Side-chain replacements in an antibody Fv against an antibiotic biosynthesis monooxygenase

The target was an antibiotic biosynthesis monooxygenase from Pseudomonadota: MSKKLYCIAEFAPKAGREQELFELLMSLEPLTLREDGCVRYRVTRQVKHQQAPTLSKFSIVFNEEWASIEAFEEHCKQPYIAEFFKKYVETPETALTDDCNVRVFSDQI

The starting Fv comprised a heavy chain (HC) and a light chain (LC), each numbered sequentially: VH: QVQLVQSGAEVKKPGASVKVSCKAFGYTFPVDIIHWVRQAPGQGLEWVGWIVIFAGSTKYAQKFQGRVTMTRDTSISTAYMELSRLRSDDTAVYYCARSLSLSGSLAFDVWGQGTMVTVSS VL: DIQMTQSPSSVSASVGDRVTIACRASQDVRNWLNWYQQRPGKAPQLLIYAASNLQSGVPSRFSGSGSGTDFTLTINSLQPEDFATYYCQQDKKLPLTFGGGTKLEIK

Predicted complex (target, then binder):
């Protein structure tokens, strides 16, 4: 039985670029949802709420679930994913983000 | 108004190549997926492939693999499909279409007007 | 590849009629099924996406239902402009595939 993987990808948008970044990240959803082993892939925005008083600079988050670590690894190799990170995270001239973190979790050992 | 406008009709001989353009109007050519779909005279619709505009990455239906190339030029909001080694059964109207980025759908919400490609000796 | 089968291939109907068009996928496509209308000499136009969602500007007499492998497009109270060819299309798995079409003709 393959070990499920949960992924939280967090993005801190550059000032004035949050909507642009959100739309770009939404555009990845249809592509990733058609990859083998993608269980969930949904971009969300941080909401202000009394029960969640601590706000993060990472105002945009992908909520991801993968059927296996291999499926997640194959996702990271997709040309469109690699190009997204190169252009919009890693290259200062075109970046839409000030910071980005990718965190992975499993409920299975 | 969001619109896709394609290049004009083409007549080609067997063995030649054709390159069809698809220019976007009414929006910036950002992170859209542009699909190409063909329809032979009196026939149904057949997906040829797609190009992910920001990345330039492509996927093609297997029957076209090796004969089709999809490219784009984001500076002029234009996508291209080139089909090589043309045969008479490549005679069809070729459409470009944009897919929706809503709720994970790939539905084609905007279509070009079509480009007739005729392959005859 | 996911094969899409439409039935009937053609149907004759009168203005005011209710028409149903069936589409069956060879594999489960969940709700990732779209419907297009193509009038003669024109590009297709999106009617329904994700099985049941009406595209903006499409009249409410059109509706879609189904999930998994069996889907239906329903047109209530046909109008003259509805005489066209209708295609279903799955977008769950590449290659994207269309049904063979259903031609709706005036009786």
């Amino acid at each position: 039985m393959s070990k499920k993987l949960y992924c939280i990808a967090e993005f801190a948008p550059k000032a004035g670029r949050e909507q642009e970044l959100f739309e770009l990240l939404m555009s990845l959803e249809p592509l990733t949802l058609r990859e083998d082993g993608c269980v969930r892939y949904r971009v969300t925005r941080q909401v202000k709420h009394q029960q969640a008083p601590t706000l993060s600079k990472f105002s945009i988050v992908f909520n991801e679930e993968w059927a296996s670590i291999e499926a997640f690894e194959e996702h990271c190799k997709q040309p469109y994913i690699a190009e997204f990170f190169k252009k919009y995270v890693e290259t200062p001239e075109t970046a839409l983000t000030d910071d980005c973190n990718v965190r992975v979790f499993s409920d299975q050992i | 108004q969001v619109q896709l406008v394609q290049s004009g009709a083409e007549v080609k001989k067997p063995g030649a190549s054709v390159k069809v353009s698809c220019k976007a109007f009414g929006y910036t050519f950002p992170v859209d997926i542009i699909h190409w779909v063909r329809q032979a005279p009196g026939q149904g619709l057949e997906w040829v492939g797609w190009i992910v505009i920001f990345a330039g990455s492509t996927k093609y239906a297997q029957k076209f693999q090796g004969r089709v190339t999809m490219t784009r030029d984001t500076s002029i909001s234009t996508a291209y499909m080139e089909l090589s080694r043309l045969r008479s059964d490549d005679t069809a109207v070729y459409y470009c279409a944009r897919s929706l980025s809503l709720s994970g759908s790939l539905a084609f919400d905007v279509w070009g007007q079509g480009t007739m490609v005729t392959v005859s000796s | 590849d996911i094969q899409m089968t439409q039935s009937p291939s053609s149907v004759s109907a009168s203005v005011g009629d209710r028409v149903t068009i069936a589409c069956r996928a060879s594999q489960d496509v969940r709700n990732w099924l779209n419907w297009y209308q193509q009038r003669p000499g024109k590009a297709p136009q999106l009617l329904i996406y994700a099985a049941s969602n009406l595209q903006s500007g499409v009249p409410s007499r059109f509706s879609g239902s189904g999930s998994g492998t069996d889907f239906t497009l329903t047109i209530n109270s046909l109008q003259p402009e509805d005489f066209a060819t209708y295609y279903c299309q799955q977008d769950k798995k590449l290659p994207l595939t269309f049904g063979g079409g259903t031609k709706l003709e005036i009786k």

All structures and binding effects described here were predicted by computation, and none was measured.

(1) The HC A55S variant was predicted to engage the target less strongly than the starting design did. In CDR-H2, the alanine had rested against target Y80 and E83. Serine kept only E83, and neighbouring HC F54 also lost Y80. A hydroxyl may have suited the aromatic surface less well than a bare methyl group. The starting design remained the running best.

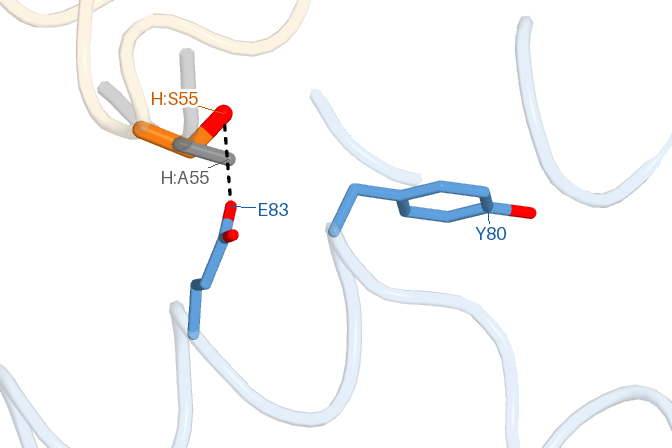
HC A55S is shown with target Y80 and E83, with the old side chain in gray, the new one in orange and target residues in blue. Each close-up shows one of several predicted models, with close polar atoms joined by dashes; only those that persist from model to model count as bonds in the text.

(2) With HC L100M included, the binder was expected to track the running best closely. This CDR-H3 leucine had only grazed target P30, and methionine made no consistent contact. Exchanging hydrophobic side chains at so peripheral a site apparently mattered little, and leucine was retained.

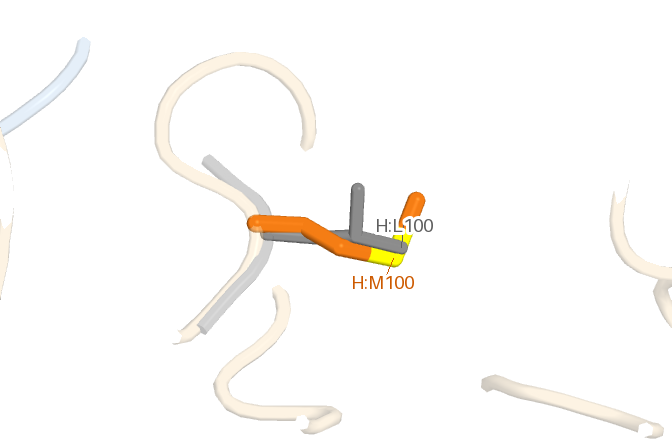
HC L100M is shown, with no target residue near enough to be drawn.

(3) HC A55H seemed to diminish predicted affinity. Histidine gave up the alanine's contact with target E83 and only brushed Y80, while HC F54 lost target Y80 and HC I33 lost target L31. Together with the serine result, this suggested that a larger, more polar residue here unsettled the surrounding packing. Alanine stayed.

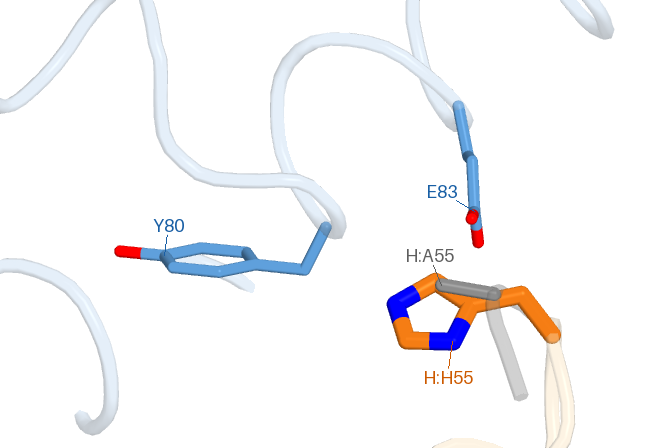
HC A55H is shown with target Y80 and E83.

(4) With HC S57I, modelled binding improved. The CDR-H2 serine had scarcely reached target P79 and Y80, whereas isoleucine lay against both, plausibly because its branched hydrocarbon could cover their rings. Elsewhere, HC V31 gained target E23, and HC S101 gained contact with target P30 and a hydrogen bond to E29, although HC F54 and A55 both lost target Y80. The benefit may therefore have included a wider resettling of the interface. This variant became the running best.

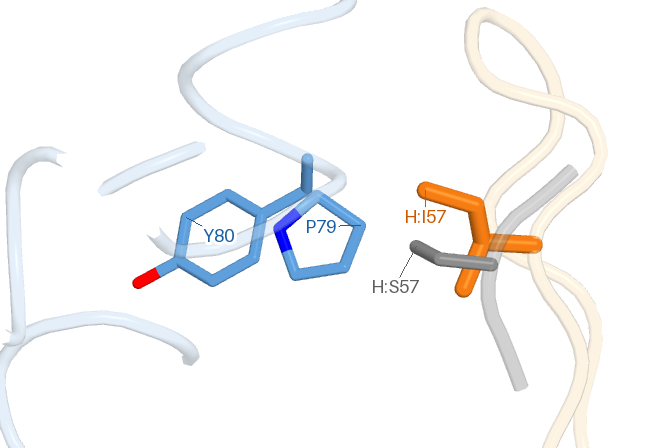
HC S57I is shown with target P79 and Y80.

(5) This round combined HC V31Y with LC R30S/W32F, which greatly worsened predicted binding. In CDR-H1, the tyrosine kept target L24 and hydrogen-bonded to Y88, but lost E23. In CDR-L1, S30 lacked the arginine's faint contact with target L33, and F32 held target R34 but not L33, which the larger tryptophan had also covered. HC F54 additionally lost target L28, E83 and F84. The new hydrogen bond apparently could not repay the lost packing, although no single replacement could be blamed. None was kept.

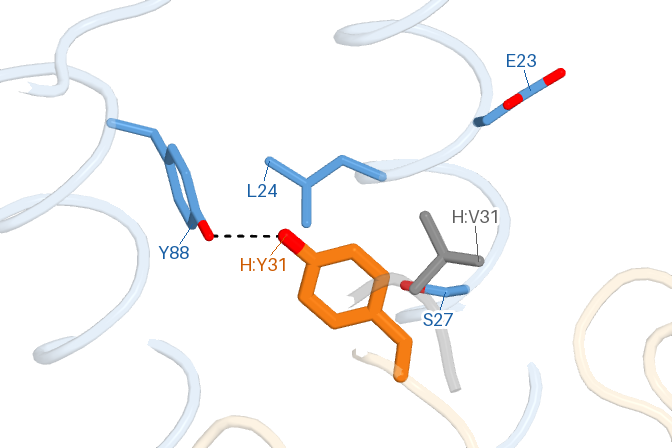
HC V31Y is shown with target E23, L24, S27 and Y88.

(6) Against the running best, the HC P30I variant won on predicted affinity. Proline and isoleucine at this CDR-H1 position both made only marginal contact with target L24 and Y88, so the contacts did not explain the gain. Relief of proline's constraint on the loop backbone was one possibility. The replacement was carried forward with HC S57I.

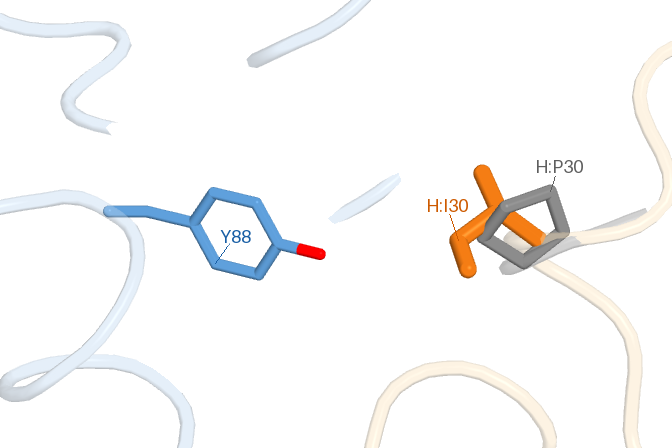
HC P30I is shown with target Y88.

(7) The HC A55S variant, now made on the updated background, was again computed to engage the target less strongly than the running best did. Both alanine and serine lay against target E83, so no lost contact accounted for the result this time. The cost of partly burying a hydroxyl without a good partner would fit both serine rounds. Alanine was retained.

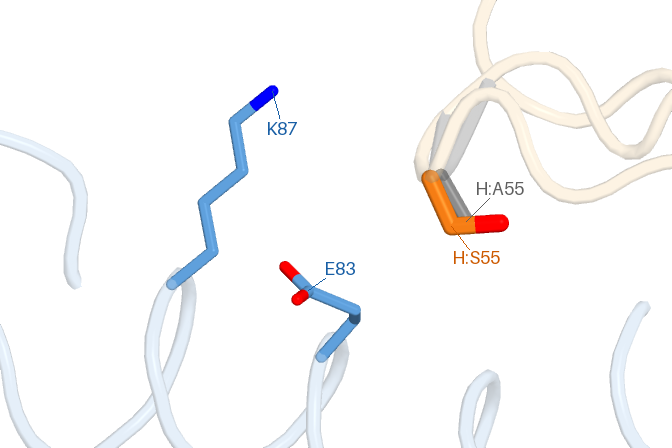
HC A55S is shown with target E83 and K87.

(8) Carrying HC S101M, the binder was predicted to stay about level with the running best. The CDR-H3 serine had contacted target M26 and P30 and hydrogen-bonded to E29, whereas methionine lay against target S27 instead. The new packing may have offset the loss of the old interactions. The replacement was not adopted.

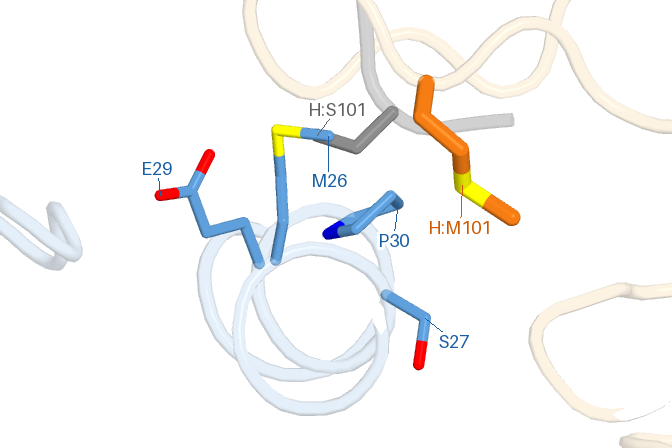
HC S101M is shown with target M26, S27, E29 and P30.

(9) HC D32S/V52I together with LC N31K appeared to enhance computed affinity. Neither HC position 32 in CDR-H1 nor LC position 31 in CDR-L1 made a stable target contact before or after. In CDR-H2, I52 met target L31 as valine had. Its extra carbon may have filled that space better, or the more positive charge left by the other two replacements may have suited a site with several glutamates. The contacts could not separate these explanations, and all three replacements entered the running best.

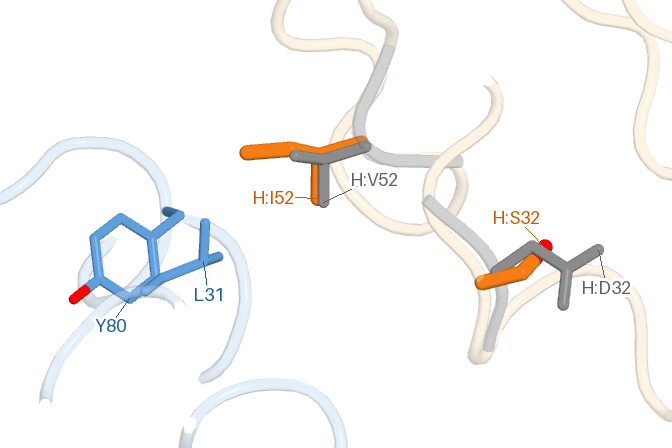
HC V52I and D32S are shown with target L31 and Y80.

(10) In the case of HC L100N, predicted binding was essentially unaffected. Neither leucine nor asparagine held a lasting contact with the target. The hydrogen bond from HC S101 to target E29 disappeared, suggesting, as in round 8, that it was dispensable. The running best was unchanged.

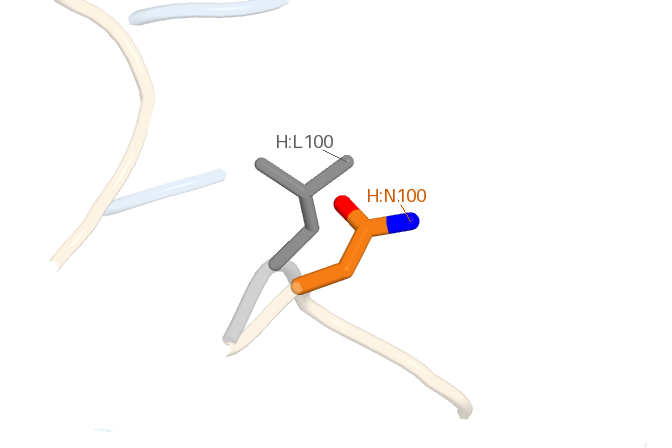
HC L100N is shown, with no target residue close enough to appear.

(11) Next came HC F54I, which sharply worsened modelled binding. The CDR-H2 phenylalanine had nestled among target L24, L28, E83, F84 and Y88, with a backbone hydrogen bond to K87. Isoleucine kept L24, F84 and Y88 but lost the rest. A new hydrogen bond from HC T28 to target E23 did not compensate, nor did relief of the close approach between positively charged HC R72 and target K87. This largely hydrophobic site between helices seemed to need the reach and flat face of the ring, which was retained.

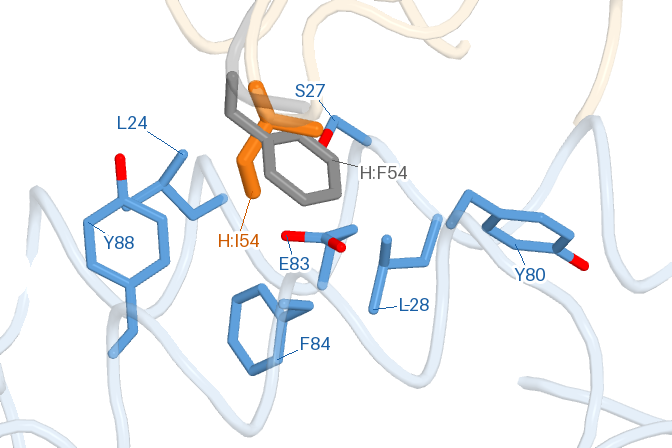
HC F54I is shown with target L24, S27, L28, Y80, E83, F84 and Y88.

(12) Against the running best, the HC I52W variant lost heavily on predicted affinity. Tryptophan kept the isoleucine's contact with target L31 and added L28 and Y80, but HC I33 lost its own hold on target L31. Since both valine and isoleucine had been accommodated, the indole probably crowded a space suited to a modest aliphatic group. Touching more of the target did not amount to a better fit, and isoleucine stayed.

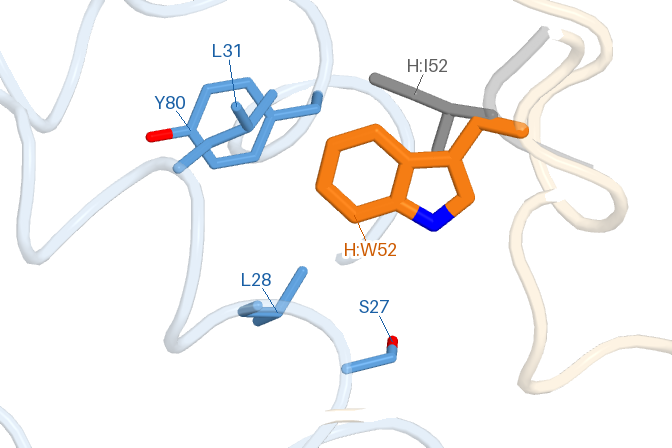
HC I52W is shown with target S27, L28, L31 and Y80.

(13) The HC I57T variant was predicted to bind less strongly than the running best did. Threonine did not maintain the packing against target P79 and Y80, and HC F54 lost target E83. Like the original serine, it was shorter and more polar than isoleucine, which supported the inference that this position needed nonpolar reach. It was set aside.

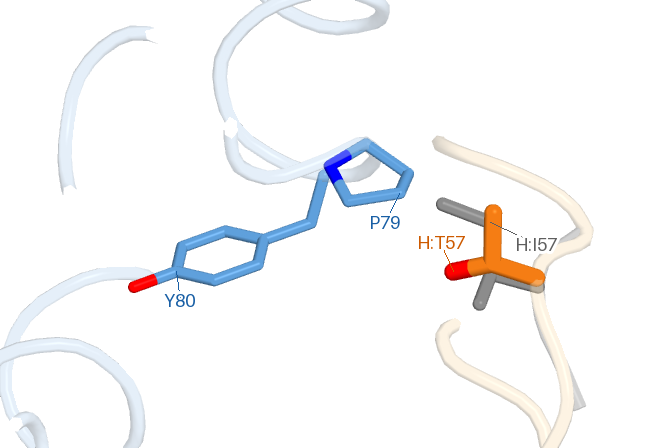
HC I57T is shown with target P79 and Y80.

(14) With HC S101K/S105R and LC D91Y included, the binder was expected to fall far short of the running best. The variant could not be placed reliably on the target, so its contacts were unknown. Previously, HC S101 had engaged target M26, E29 and P30, and HC S105, also in CDR-H3, had skimmed target P30 and R34. LC D91, in CDR-L3, had held target R34 through a salt bridge and a backbone hydrogen bond. Removing that acid while adding positive charges near the arginine was plausibly unfavorable, but the effects were not isolated. All three were discarded.

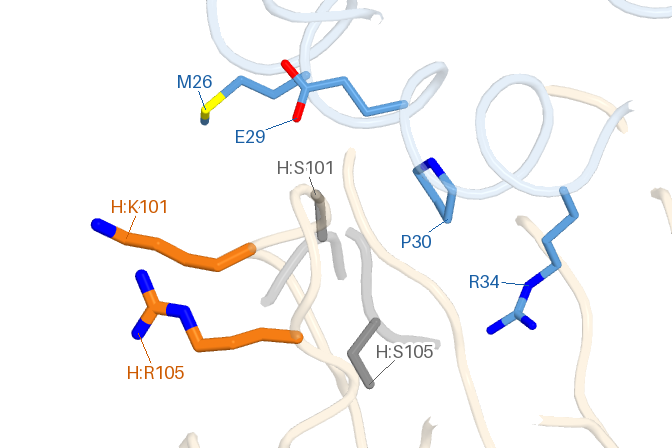
HC S101K and S105R are shown with target M26, E29, P30 and R34.

(15) HC L106F seemed to leave predicted affinity intact. The CDR-H3 leucine had lain against target P30 and R34. Phenylalanine preserved both contacts and extended to target L31, while HC F54 regained target Y80. There was apparently room for a ring here, but the added contacts brought no clear benefit, and leucine was kept.

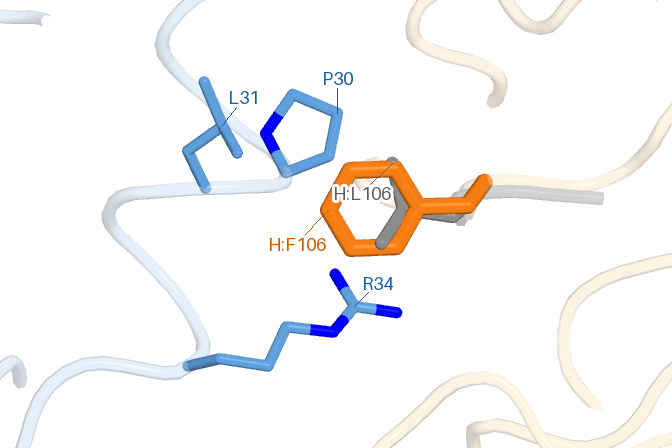
HC L106F is shown with target P30, L31 and R34.

(16) With HC I30W/G104H and LC D91R, computed binding suffered severely. No dependable bound arrangement emerged for this variant. In the running best, HC I30 lay at the fringe of target E20, L24 and Y88, while HC G104 in CDR-H3 and LC D91 both made backbone hydrogen bonds to target R34. Arginine at LC position 91 exchanged the salt-bridging acid for a charge likely to repel target R34, and the two bulky HC residues may have added crowding. Their shares of the loss could not be separated, and none was kept.

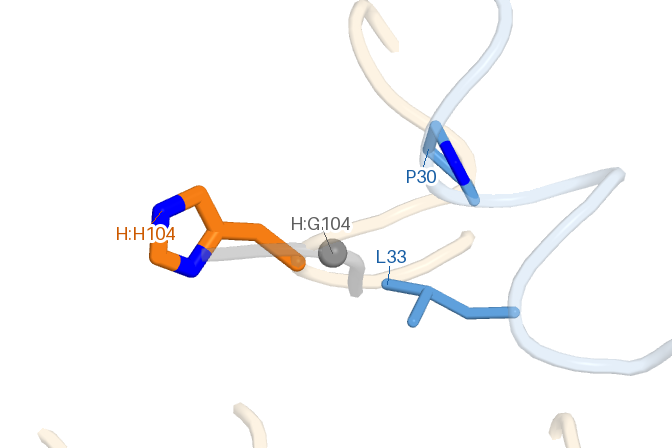
HC G104H is shown with target P30 and L33, with the variant superimposed on the earlier design's pose.

(17) This round introduced HC S101F/S105T with LC D91I, which worsened predicted binding. HC F101 kept target M26 and reached E23 and S27, but gave up P30 and the hydrogen bond to E29. HC T105 still brushed target P30 but no longer R34. LC I91 only glanced against target R34, without the salt bridge or backbone hydrogen bond, and HC G104 lost its bond to that arginine too. The loosened grip on target R34 was a likely cause, consistent with rounds 14 and 16, although LC D91 was never replaced alone. The running best stood.

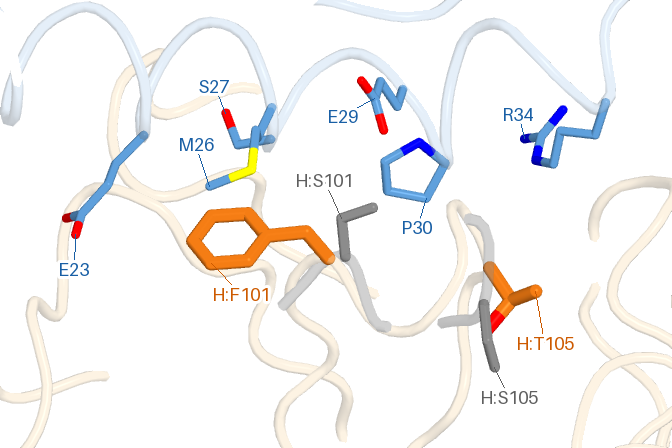
HC S101F and S105T are shown with target E23, M26, S27, E29, P30 and R34.

The best design overall was that of round 9, which carried HC P30I/D32S/V52I/S57I and LC N31K and was predicted to bind far better than the starting design. Its sequence was: VH: QVQLVQSGAEVKKPGASVKVSCKAFGYTFIVSIIHWVRQAPGQGLEWVGWIIIFAGITKYAQKFQGRVTMTRDTSISTAYMELSRLRSDDTAVYYCARSLSLSGSLAFDVWGQGTMVTVSS VL: DIQMTQSPSSVSASVGDRVTIACRASQDVRKWLNWYQQRPGKAPQLLIYAASNLQSGVPSRFSGSGSGTDFTLTINSLQPEDFATYYCQQDKKLPLTFGGGTKLEIK

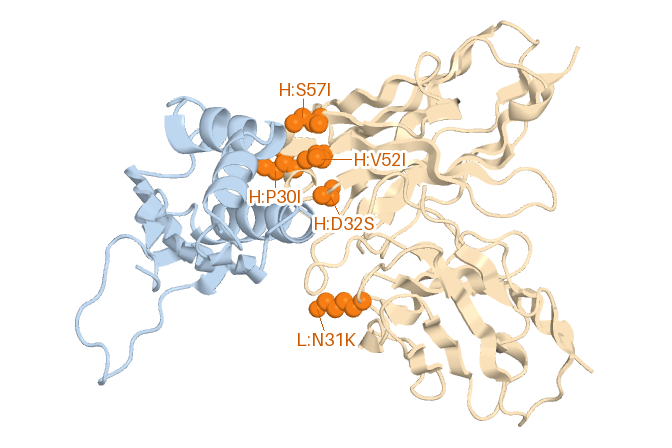
The whole final complex is shown with the target in pale blue, the binder in pale orange and the side chains that differ from the start as orange spheres.

Overall, the predictions favored a closely fitted hydrophobic CDR-H2 against the target's helices. They preferred an aromatic HC F54 among target L24, L28, F84 and Y88, a small nonpolar HC A55 beside it, and an aliphatic HC I57 long enough to reach target P79 and Y80. Around target L31, they favored a medium-sized branched residue at HC position 52, alongside HC I33 and W50. Isoleucine was also preferred to proline at HC position 30, while HC D32S/V52I and LC N31K were supported only as a group.

The other apparent anchor was target R34, held in the favored designs by acidic LC D91, the backbone of HC G104, and packing from HC L106 and LC W32. Evidence for its importance came only from combined replacements. HC positions 100, 101 and 106 tolerated the single replacements tried, without gain. The predictions disfavored polar or larger residues at HC position 55, short polar ones at 57, tryptophan at 52 and loss of the ring at 54, as well as every combination that removed the acid facing target R34.